An exposed leucine sat on a strand of large ribosomal subunit protein eL33, a hydrophobic spot on a face otherwise rich in lysine and arginine. The starting nanobody covered it with CDR3, while CDR1, CDR2 and part of the framework met the neighboring surface.

Target sequence: MKGKILSYRRGRRKQNVNQMLIEVENVTSKEDAEKLVGKKLVWETPGGREIKGELIAVHGGKGVLRAKFERNLPGQSITTFVEIEG

Starting nanobody: QVQLVESGGGSVQPGGSLRLSCVVSGYTQSFYFVGWFRQVPGKGLEWVSGIDIDDGETYYADSVKGRFTISQDNAKNTVYLQMNSLKPEDTAMYYCAALLYDERLKRWEYYWGKGTQVTVSS

Co-folded model of the target and the binder:
């Protein structure tokens, strides 16, 4: 399934800004979003390399999740899509 | 209904400073994230900086860290980009964009301004 990268989300530590807010297609409620916590996701760079991450928490009540990636994503990732394991 | 208006662009010599403003109007809920993007003609859009309106956290592209500062004035629904130590490669059309939840579409959308030109030349 696909998710859209919405924005940065800082973790509790200023040194690491590797969290992103993800809007998952067809997920609009907190209850449905909670079912996705723990799933792996991948963002593909323009060069075809992959940056891996994990959905770690629900954000708000409208189906948005926080994802933590293995490294900071570039700002160009905002508005692009990630692949989420089914 | 959501409108973003940039201002503060202009011409400046290398090493100079400019302060861009982005006024966001036409919404009833706080927006979640505001970003600045720039584009040189014939090139793709480059993300420059962003601010999370709720907690005030700021983010910068590596190319502008230490030179640019993004800030907000919630009383005026305005986001600023203070650009210091400007270089010729900073010449571009600068756009602000706000991430907002669209109740009709049931999804988060970016809303864009028309842009303001920044020119840095000797």
């Amino acid at each position: 399934m696909k998710g859209k990268i919405l924005s940065y989300r800082r973790g509790r530590r200023k040194q690491n800004v590797n969290q992103m807010l993800i809007e998952v297609e067809n997920v609009t409620s907190k209850e449905d979003a909670e079912k996705l916590v723990g799933k792996k996701l991948v963002w593909e760079t323009p060069g075809g390399r992959e940056i891996k991450g994990e959905l770690i928490a629900v954000h708000g009540g409208k189906g948005v999740l926080r994802a933590k990636f293995e490294r900071n994503l570039p700002g160009q990732s905002i508005t692009t899509f990630v692949e989420i394991e089914g | 209904q959501v409108q973003l208006v940039e201002s503060g662009g202009g011409s400046v010599q290398p090493g100079g400073s400019l302060r861009l403003s982005c006024v966001v109007s036409g919404y009833t809920q706080s927006f979640y994230f505001v970003g600045w993007f720039r584009q040189v003609p014939g090139k793709g859009l480059e993300w420059v900086s962003g601010i999370d309106i709720d907690d005030g956290e700021t983010y910068y592209a590596d190319s502008v860290k230490g030179r640019f500062t993004i800030s907000q004035d919630n009383a005026k629904n305005t986001v600023y980009l203070q650009m210091n130590s400007l270089k010729p490669e900073d010449t571009a059309m600068y756009y602000c964009a706000a991430l907002l939840y669209d109740e009709r579409l049931k999804r988060w959308e970016y809303y864009w301004g028309k842009g303001t030109q920044v020119t840095v030349s000797s």

All structures and outcomes here were computed, and none was confirmed by experiment. Residues are numbered sequentially along each chain, without an antibody numbering scheme. Each design made one change to the parent sequence, meaning the best sequence up to that point.

## Design 1: D52Y

D52Y placed an aromatic ring in CDR2, where Asp52 had made no stable contact with the target. Set against the parent sequence, the variant was about equal in predicted binding, and the change was not kept. Tyr52 rested against target Arg10, and binder Phe37 reached target Ile78 and Thr79. Losses elsewhere may have offset these gains, including the contacts of binder Tyr59 with target Tyr8 and binder Trp108 with target Val64.

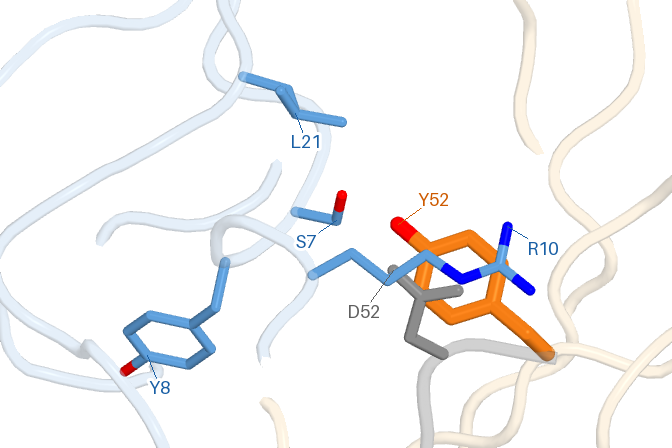
D52Y is shown with the old side chain in gray, the new one in orange, and target Ser7, Tyr8, Arg10 and Leu21 in blue. Dashes in these pictures mark polar contacts in a single prediction; the text counts only contacts that most of the models share.

## Design 2: L99M

L99M replaced CDR3 Leu99, which had lain against the target's exposed leucine, Leu6. The variant was predicted to associate less readily than the parent sequence and was dropped. It could not be placed reliably on the target, so its contacts were unknown. Branched leucine may have fitted this spot better than the more flexible methionine.

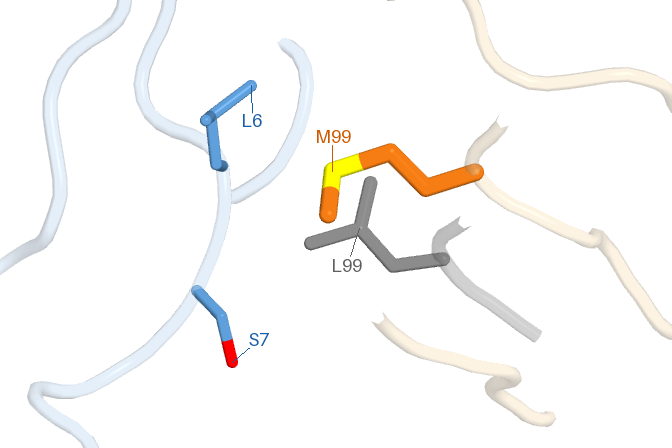
L99M is shown beside target Leu6 and Ser7.

## Design 3: W108F

W108F reduced the size of an aromatic side chain in CDR3. Trp108 had touched target Leu6, Glu23 and Val64, with backbone hydrogen bonds to target Lys4 and Glu23. The modeled complex suggested much tighter binding, and this design became the parent sequence.

Phe108 kept all those interactions and added packing against target Lys62, although binder Tyr32 stopped packing against target His59. The smaller ring probably settled better among the hydrophobic residues and the carbon stems of the charged ones.

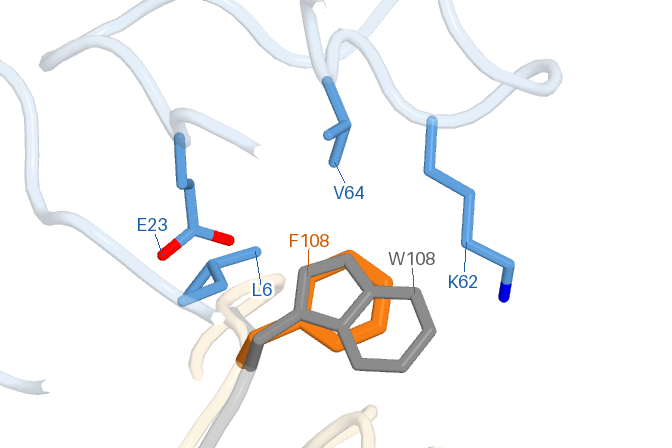
W108F is shown among target Leu6, Glu23, Lys62 and Val64.

## Design 4: R107E

R107E reversed the charge of CDR3 Arg107, which had only grazed target Glu23. The prediction was for weaker binding than the parent sequence, so arginine stayed. Glu107 brought its negative charge close to that of target Glu23, making repulsion the likely cause. Even a residue with little direct contact could evidently matter through its charge.

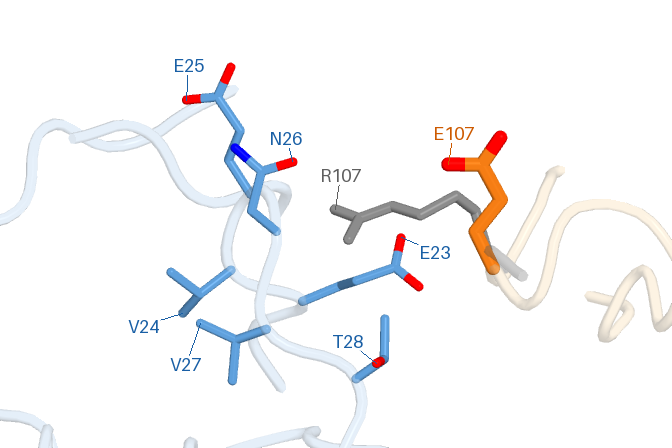
R107E is shown beside the target stretch from Glu23 to Thr28.

## Design 5: F33P

F33P put proline into CDR1, where Phe33 had leaned on target Ser7. With this change, predicted affinity fell far below that of the parent sequence, and the design was set aside. Pro33 made no lasting contact with the target. Proline restricts the backbone and lacks an amide hydrogen, so disturbed local structure may have mattered more than the missing ring.

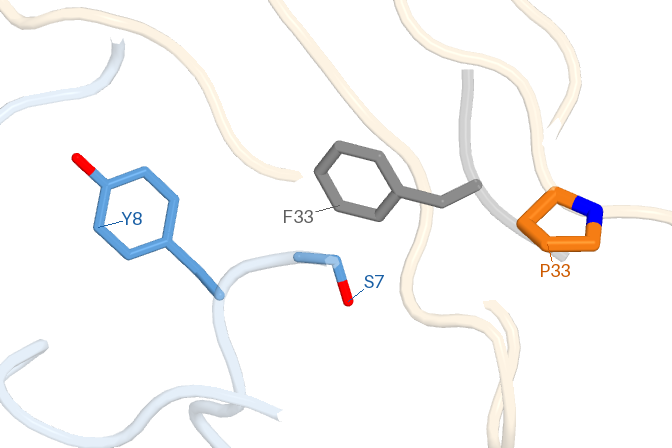
F33P is shown near target Ser7 and Tyr8.

## Design 6: F108K

F108K exchanged a ring for a flexible, positively charged chain. Phe108 had been nestled among target Leu6, Glu23, Lys62 and Val64. Compared with the parent sequence, the variant's computed binding was far inferior, and it was discarded. No dependable binding geometry emerged. Lysine might have paired with target Glu23, but it presumably covered the hydrophobic patch poorly and brought a like charge toward target Lys62.

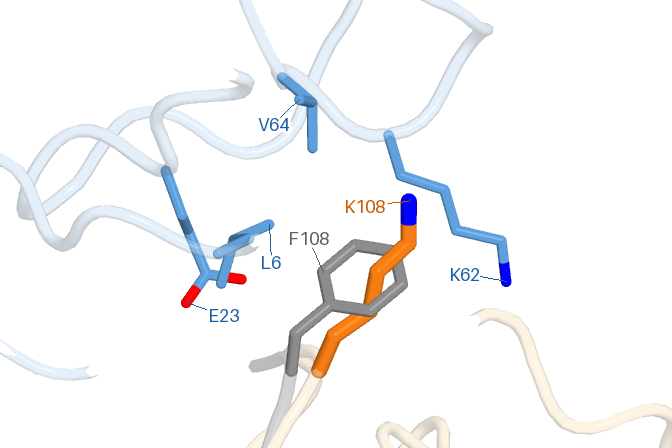
F108K is laid onto the parent sequence's pose, with target Leu6, Glu23, Lys62 and Val64.

## Design 7: F108L

F108L offered an aliphatic side chain to the same patch around target Leu6 and Val64 that Phe108 had covered. This variant was expected to bind much less readily than the parent sequence, which was retained. Its position on the target was too uncertain to read contacts from. Hydrophobicity alone seemed insufficient here, perhaps because leucine lacked the reach and flat face of a ring.

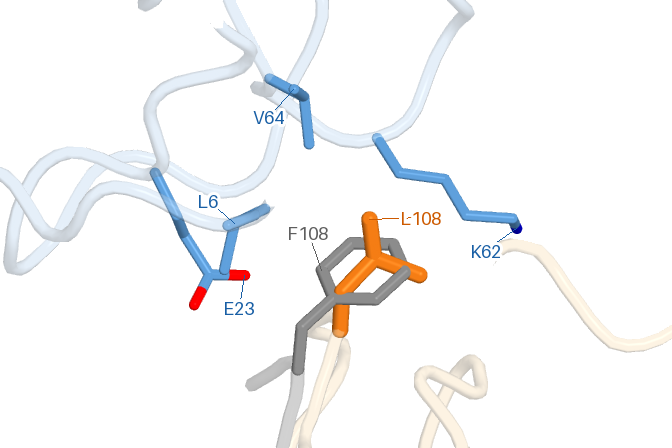
F108L is shown with target Leu6, Glu23, Lys62 and Val64.

## Design 8: D52Y

D52Y was made again, now in a sequence carrying W108F, where Asp52 had just brushed target Arg9. The modeled complex pointed to tighter binding than the parent sequence, and the change was carried forward.

Tyr52 hydrogen-bonded to target Ser7 and the backbone of target Tyr8, and lay along target Arg9. That arginine also gained a salt bridge with binder Glu57 and packing from binder Tyr59, while binder Phe37 met target Ile78. Tyrosine's length plausibly let it reach a strand that aspartate could hardly touch. The same change had been neutral in Design 1, so its value apparently depended on the residue at binder position 108.

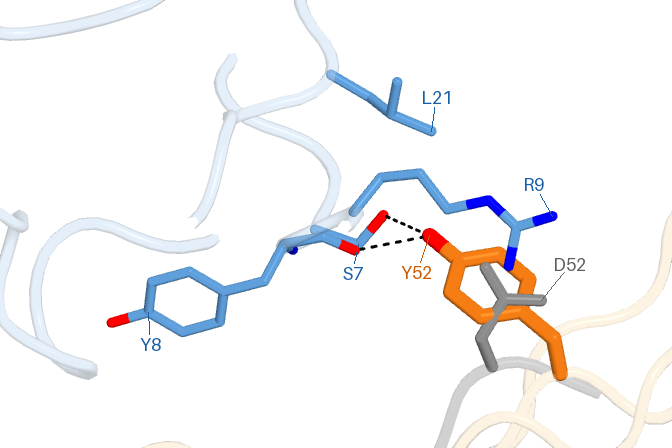
D52Y is shown with target Ser7, Tyr8, Arg9 and Leu21.

## Design 9: Y59F

Y59F removed the hydroxyl from CDR2 Tyr59, which had lain across target Tyr8, Arg9 and Arg10 and hydrogen-bonded to the backbone of the last. Predicted binding was greatly weakened relative to the parent sequence, and tyrosine stayed.

Phe59 still touched both arginines but lost the hydrogen bond and the contact with target Tyr8. Binder Tyr52 and Asp55 switched from target Arg9 to Arg10, which also paired with binder Asp54. The hydroxyl had probably held CDR2 in register, and the new salt bridges did not appear to compensate.

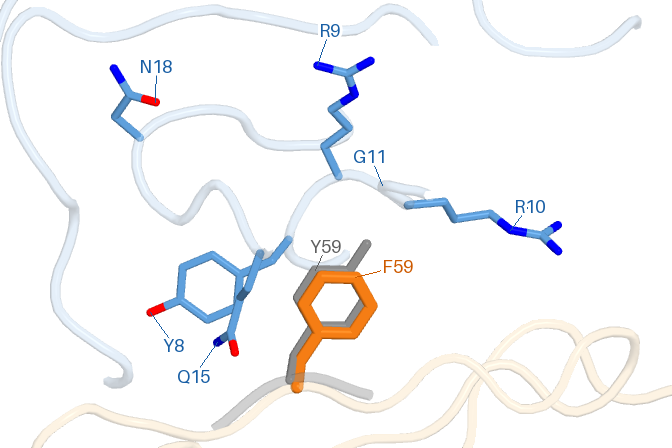
Y59F is shown near target Tyr8, Arg9, Arg10 and Asn18.

## Design 10: F33L

F33L substituted leucine for the CDR1 ring that had rested on target Ser7. Where this change was made, predicted affinity climbed, and the design became the parent sequence. Leu33 made only glancing contact with that serine, so the contacts did not explain the gain. Taken with F33P, the result suggested that the position could do without a ring but needed an ordinary backbone or some hydrophobic bulk.

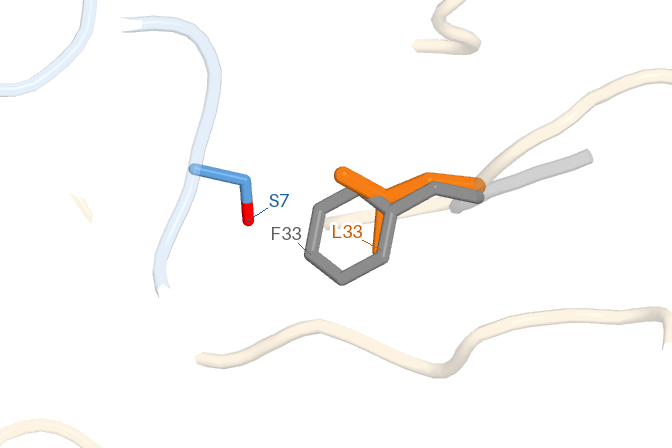
F33L is shown beside target Ser7.

## Design 11: F108R

F108R introduced arginine where Phe108 had contacted target Leu6, Glu23, Lys62 and Val64. Set beside the parent sequence, the variant was far poorer in predicted binding and was not kept. Arg108 formed a salt bridge with target Glu23, made backbone hydrogen bonds to target Lys4 and Glu23, and still touched target Leu6 and Val64. It no longer packed against target Lys62, however, and the ion pair was apparently a poor substitute for the ring.

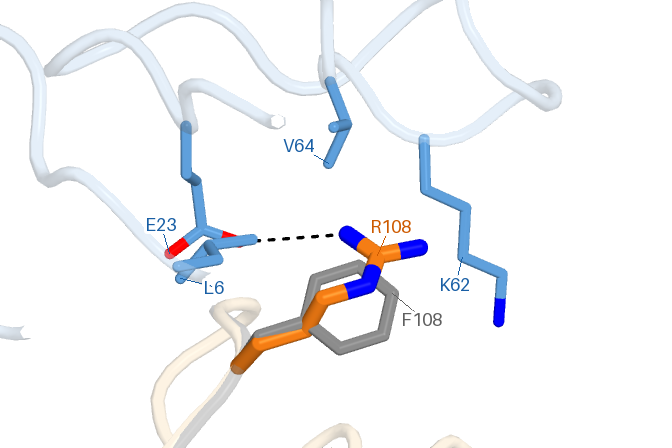
F108R is shown among target Leu6, Glu23, Lys62 and Val64.

## Design 12: F108Y

F108Y added a hydroxyl to Phe108, whose ring had spanned that same patch. The variant was predicted to associate about as readily as the parent sequence, so phenylalanine remained. Tyr108 kept the packing against target Leu6, Glu23 and Val64 and the backbone hydrogen bond to the glutamate. It lost target Lys62, which instead formed a salt bridge with binder Glu103. The shared six-membered ring seemed to be what counted.

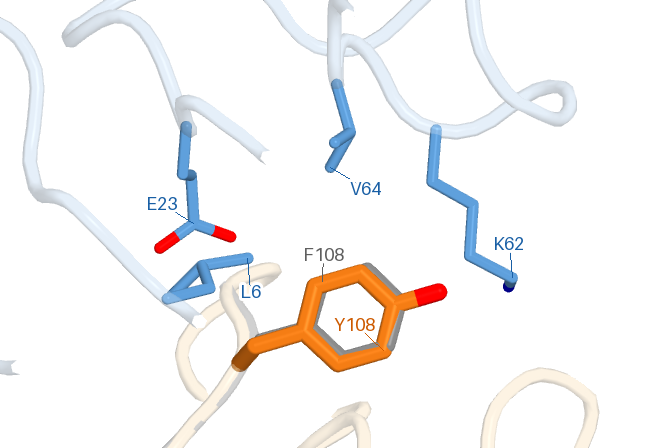
F108Y is shown with target Leu6, Glu23, Lys62 and Val64.

## Design 13: Y110Q

Y110Q replaced CDR3 Tyr110, which had hydrogen-bonded to the backbone of target Leu6 and rested against target Ile78 and Thr79. Modeling suggested far looser binding than the parent sequence, and the change was dropped. The variant had no well-defined placement on the target. Glutamine can form hydrogen bonds, but it probably lacked the length and surface to do both of tyrosine's jobs.

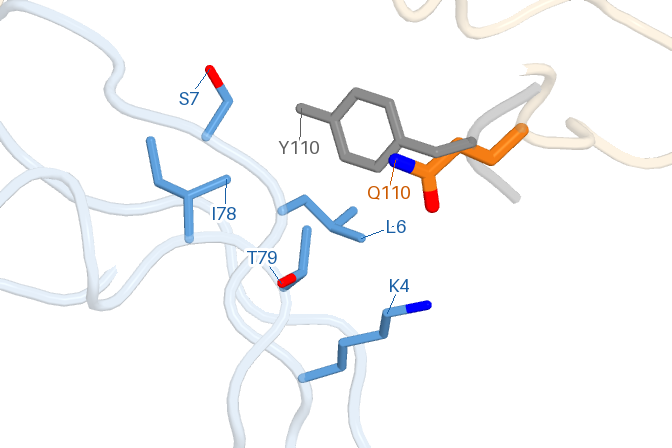
Y110Q is laid onto the parent sequence's pose, with target Lys4, Leu6, Ser7, Ile78 and Thr79.

## Design 14: Y52R

Y52R put a positive charge in place of Tyr52, which by then lay against target Arg9 and Leu21 and hydrogen-bonded to the backbone of target Tyr8. The computed verdict was much weaker binding, and the parent sequence stood.

Arg52 found no stable partner. Binder Asp55 lost its salt bridge to target Arg9 and binder Tyr59 its hydrogen bond to target Arg10, though binder Trp112 reached target Thr79. Losing the tyrosine likely unsettled CDR2, with repulsion from the target's arginines a possible extra cost.

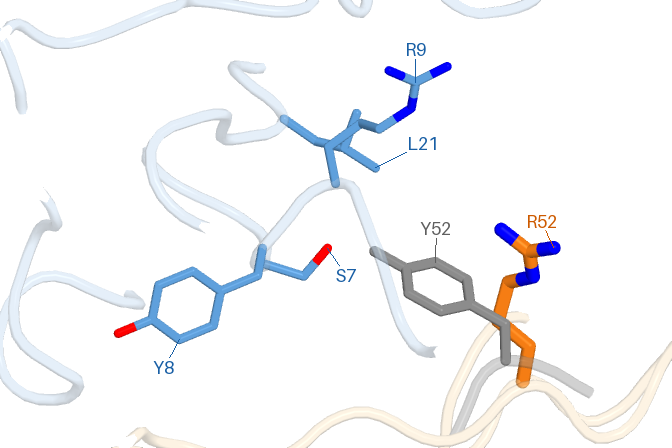
Y52R is shown near target Ser7, Tyr8, Arg9 and Leu21.

## Design 15: Y52M

Y52M substituted an uncharged, flexible chain for the same tyrosine that had engaged target Tyr8, Arg9 and Leu21. With methionine there, expected affinity dropped steeply from that of the parent sequence, and the design was discarded. Met52 held no consistent contact, and binder Asp55 and Tyr59 lost the same bonds as in Y52R. Because this happened without a new charge, the missing tyrosine was the likelier cause in both designs.

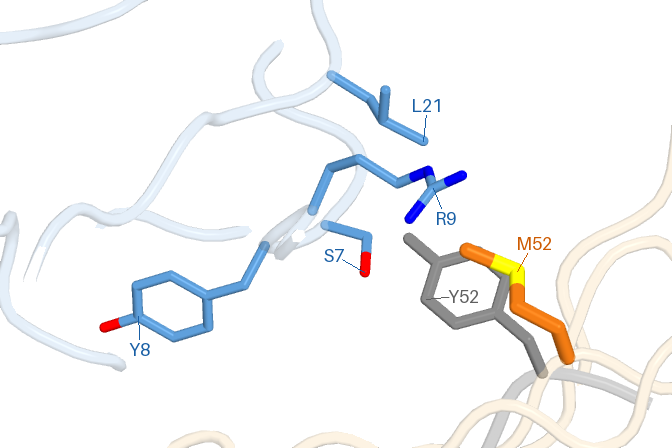
Y52M is shown with target Ser7, Tyr8, Arg9 and Leu21.

## Design 16: Y59R

Y59R replaced the CDR2 tyrosine that had stretched along target Tyr8 to Arg10 and bonded to the backbone there. The variant was predicted to bind less readily than the parent sequence and was not carried forward.

Arg59 touched target Tyr8 and hydrogen-bonded to the backbone of target Arg9, but packed against neither arginine. Binder Tyr52 and Asp55 again shifted to target Arg10, and binder Thr58 lost its backbone hydrogen bond to that residue. Keeping some hold on the target backbone may have made this less costly than Y59F, although the two had different parents.

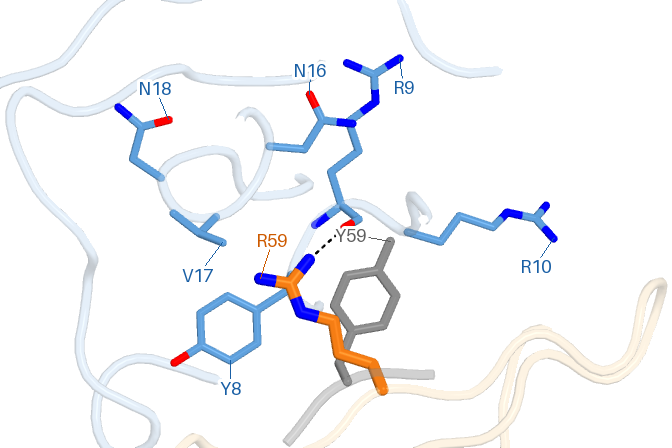
Y59R is shown near target Tyr8, Arg9, Arg10 and Asn18.

## Design 17: Y110F

Y110F took the hydroxyl from Tyr110, which had linked the backbone of target Leu6 with target Ile78 and Thr79. Judged against the parent sequence, modeled binding was far inferior, so tyrosine was retained. Phe110 touched target Leu6 and Thr79 but lost the hydrogen bond and target Ile78, while CDR2 contacts moved from target Arg9 toward Arg10. The hydroxyl probably fixed the ring's position and helped orient the whole nanobody.

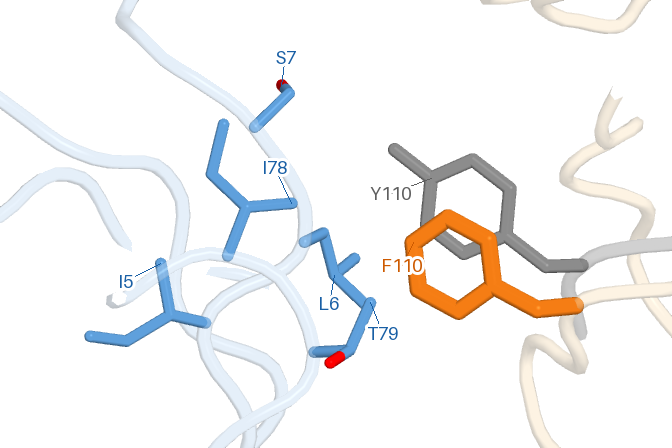
Y110F is shown with target Ile5, Leu6, Ser7, Ile78 and Thr79.

## Design 18: Y110D

Y110D set a short acidic side chain where Tyr110 had reached target Leu6, Ile78 and Thr79. The model indicated that binding loosened greatly, and the parent sequence was unchanged. No trustworthy arrangement of the complex was obtained. Aspartate presumably could neither reach the target backbone nor cover the nearby isoleucine.

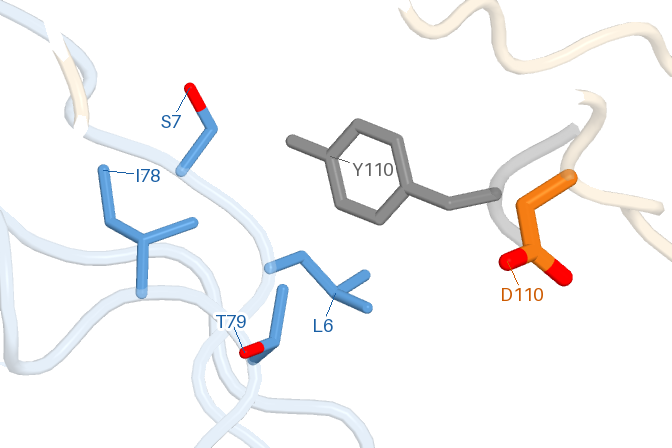
Y110D is laid onto the parent sequence's pose, with target Leu6, Ser7, Ile78 and Thr79.

## What the predictions favored

The best design was Design 10, which carried W108F, D52Y and F33L. Its predicted binding was far better than that of the starting nanobody, with moderate confidence in the modeled interface.

Final sequence: QVQLVESGGGSVQPGGSLRLSCVVSGYTQSFYLVGWFRQVPGKGLEWVSGIYIDDGETYYADSVKGRFTISQDNAKNTVYLQMNSLKPEDTAMYYCAALLYDERLKRFEYYWGKGTQVTVSS

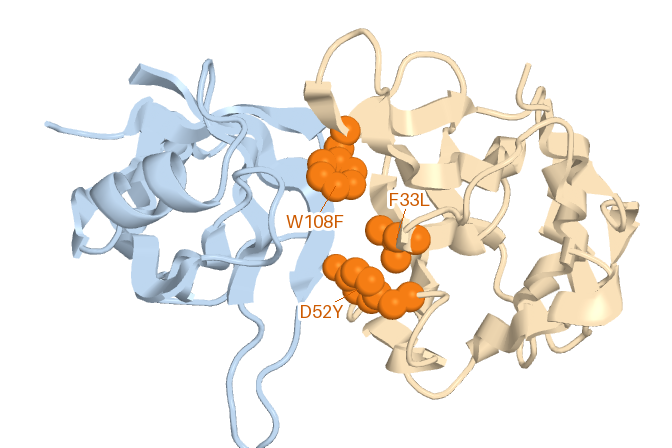
The final complex is shown with the target in pale blue, the binder in pale orange, and the side chains changed by F33L, D52Y and W108F as orange spheres.

The predictions favored a binder that covered the patch around target Leu6 and hydrogen-bonded to the target backbone from Leu6 to Arg10. On the patch, binder position 108 did best with phenylalanine or tyrosine, and position 99 preferred leucine to methionine. Along the backbone, tyrosine was favored at binder positions 52, 59 and 110, each combining ring packing with a hydrogen bond. At 59 and 110, removing the hydroxyl alone was very costly.

At the margins, leucine was the best residue tried at binder position 33, and binder Arg107 supplied a positive partner for target Glu23. Binder Asp55 and Glu57 paired with target Arg9 and Arg10, and framework Phe37 and Trp47 covered the area around target Ile78, but these positions were never varied.

The choices to avoid in the binder, on these predictions, were proline at 33, an acid at 107, tryptophan or a nonaromatic residue at 108, and any of the tested replacements for the tyrosines at 52, 59 and 110. Despite the target's many charges, well-fitted rings and hydrogen bonds to its backbone appeared to be worth more than added salt bridges.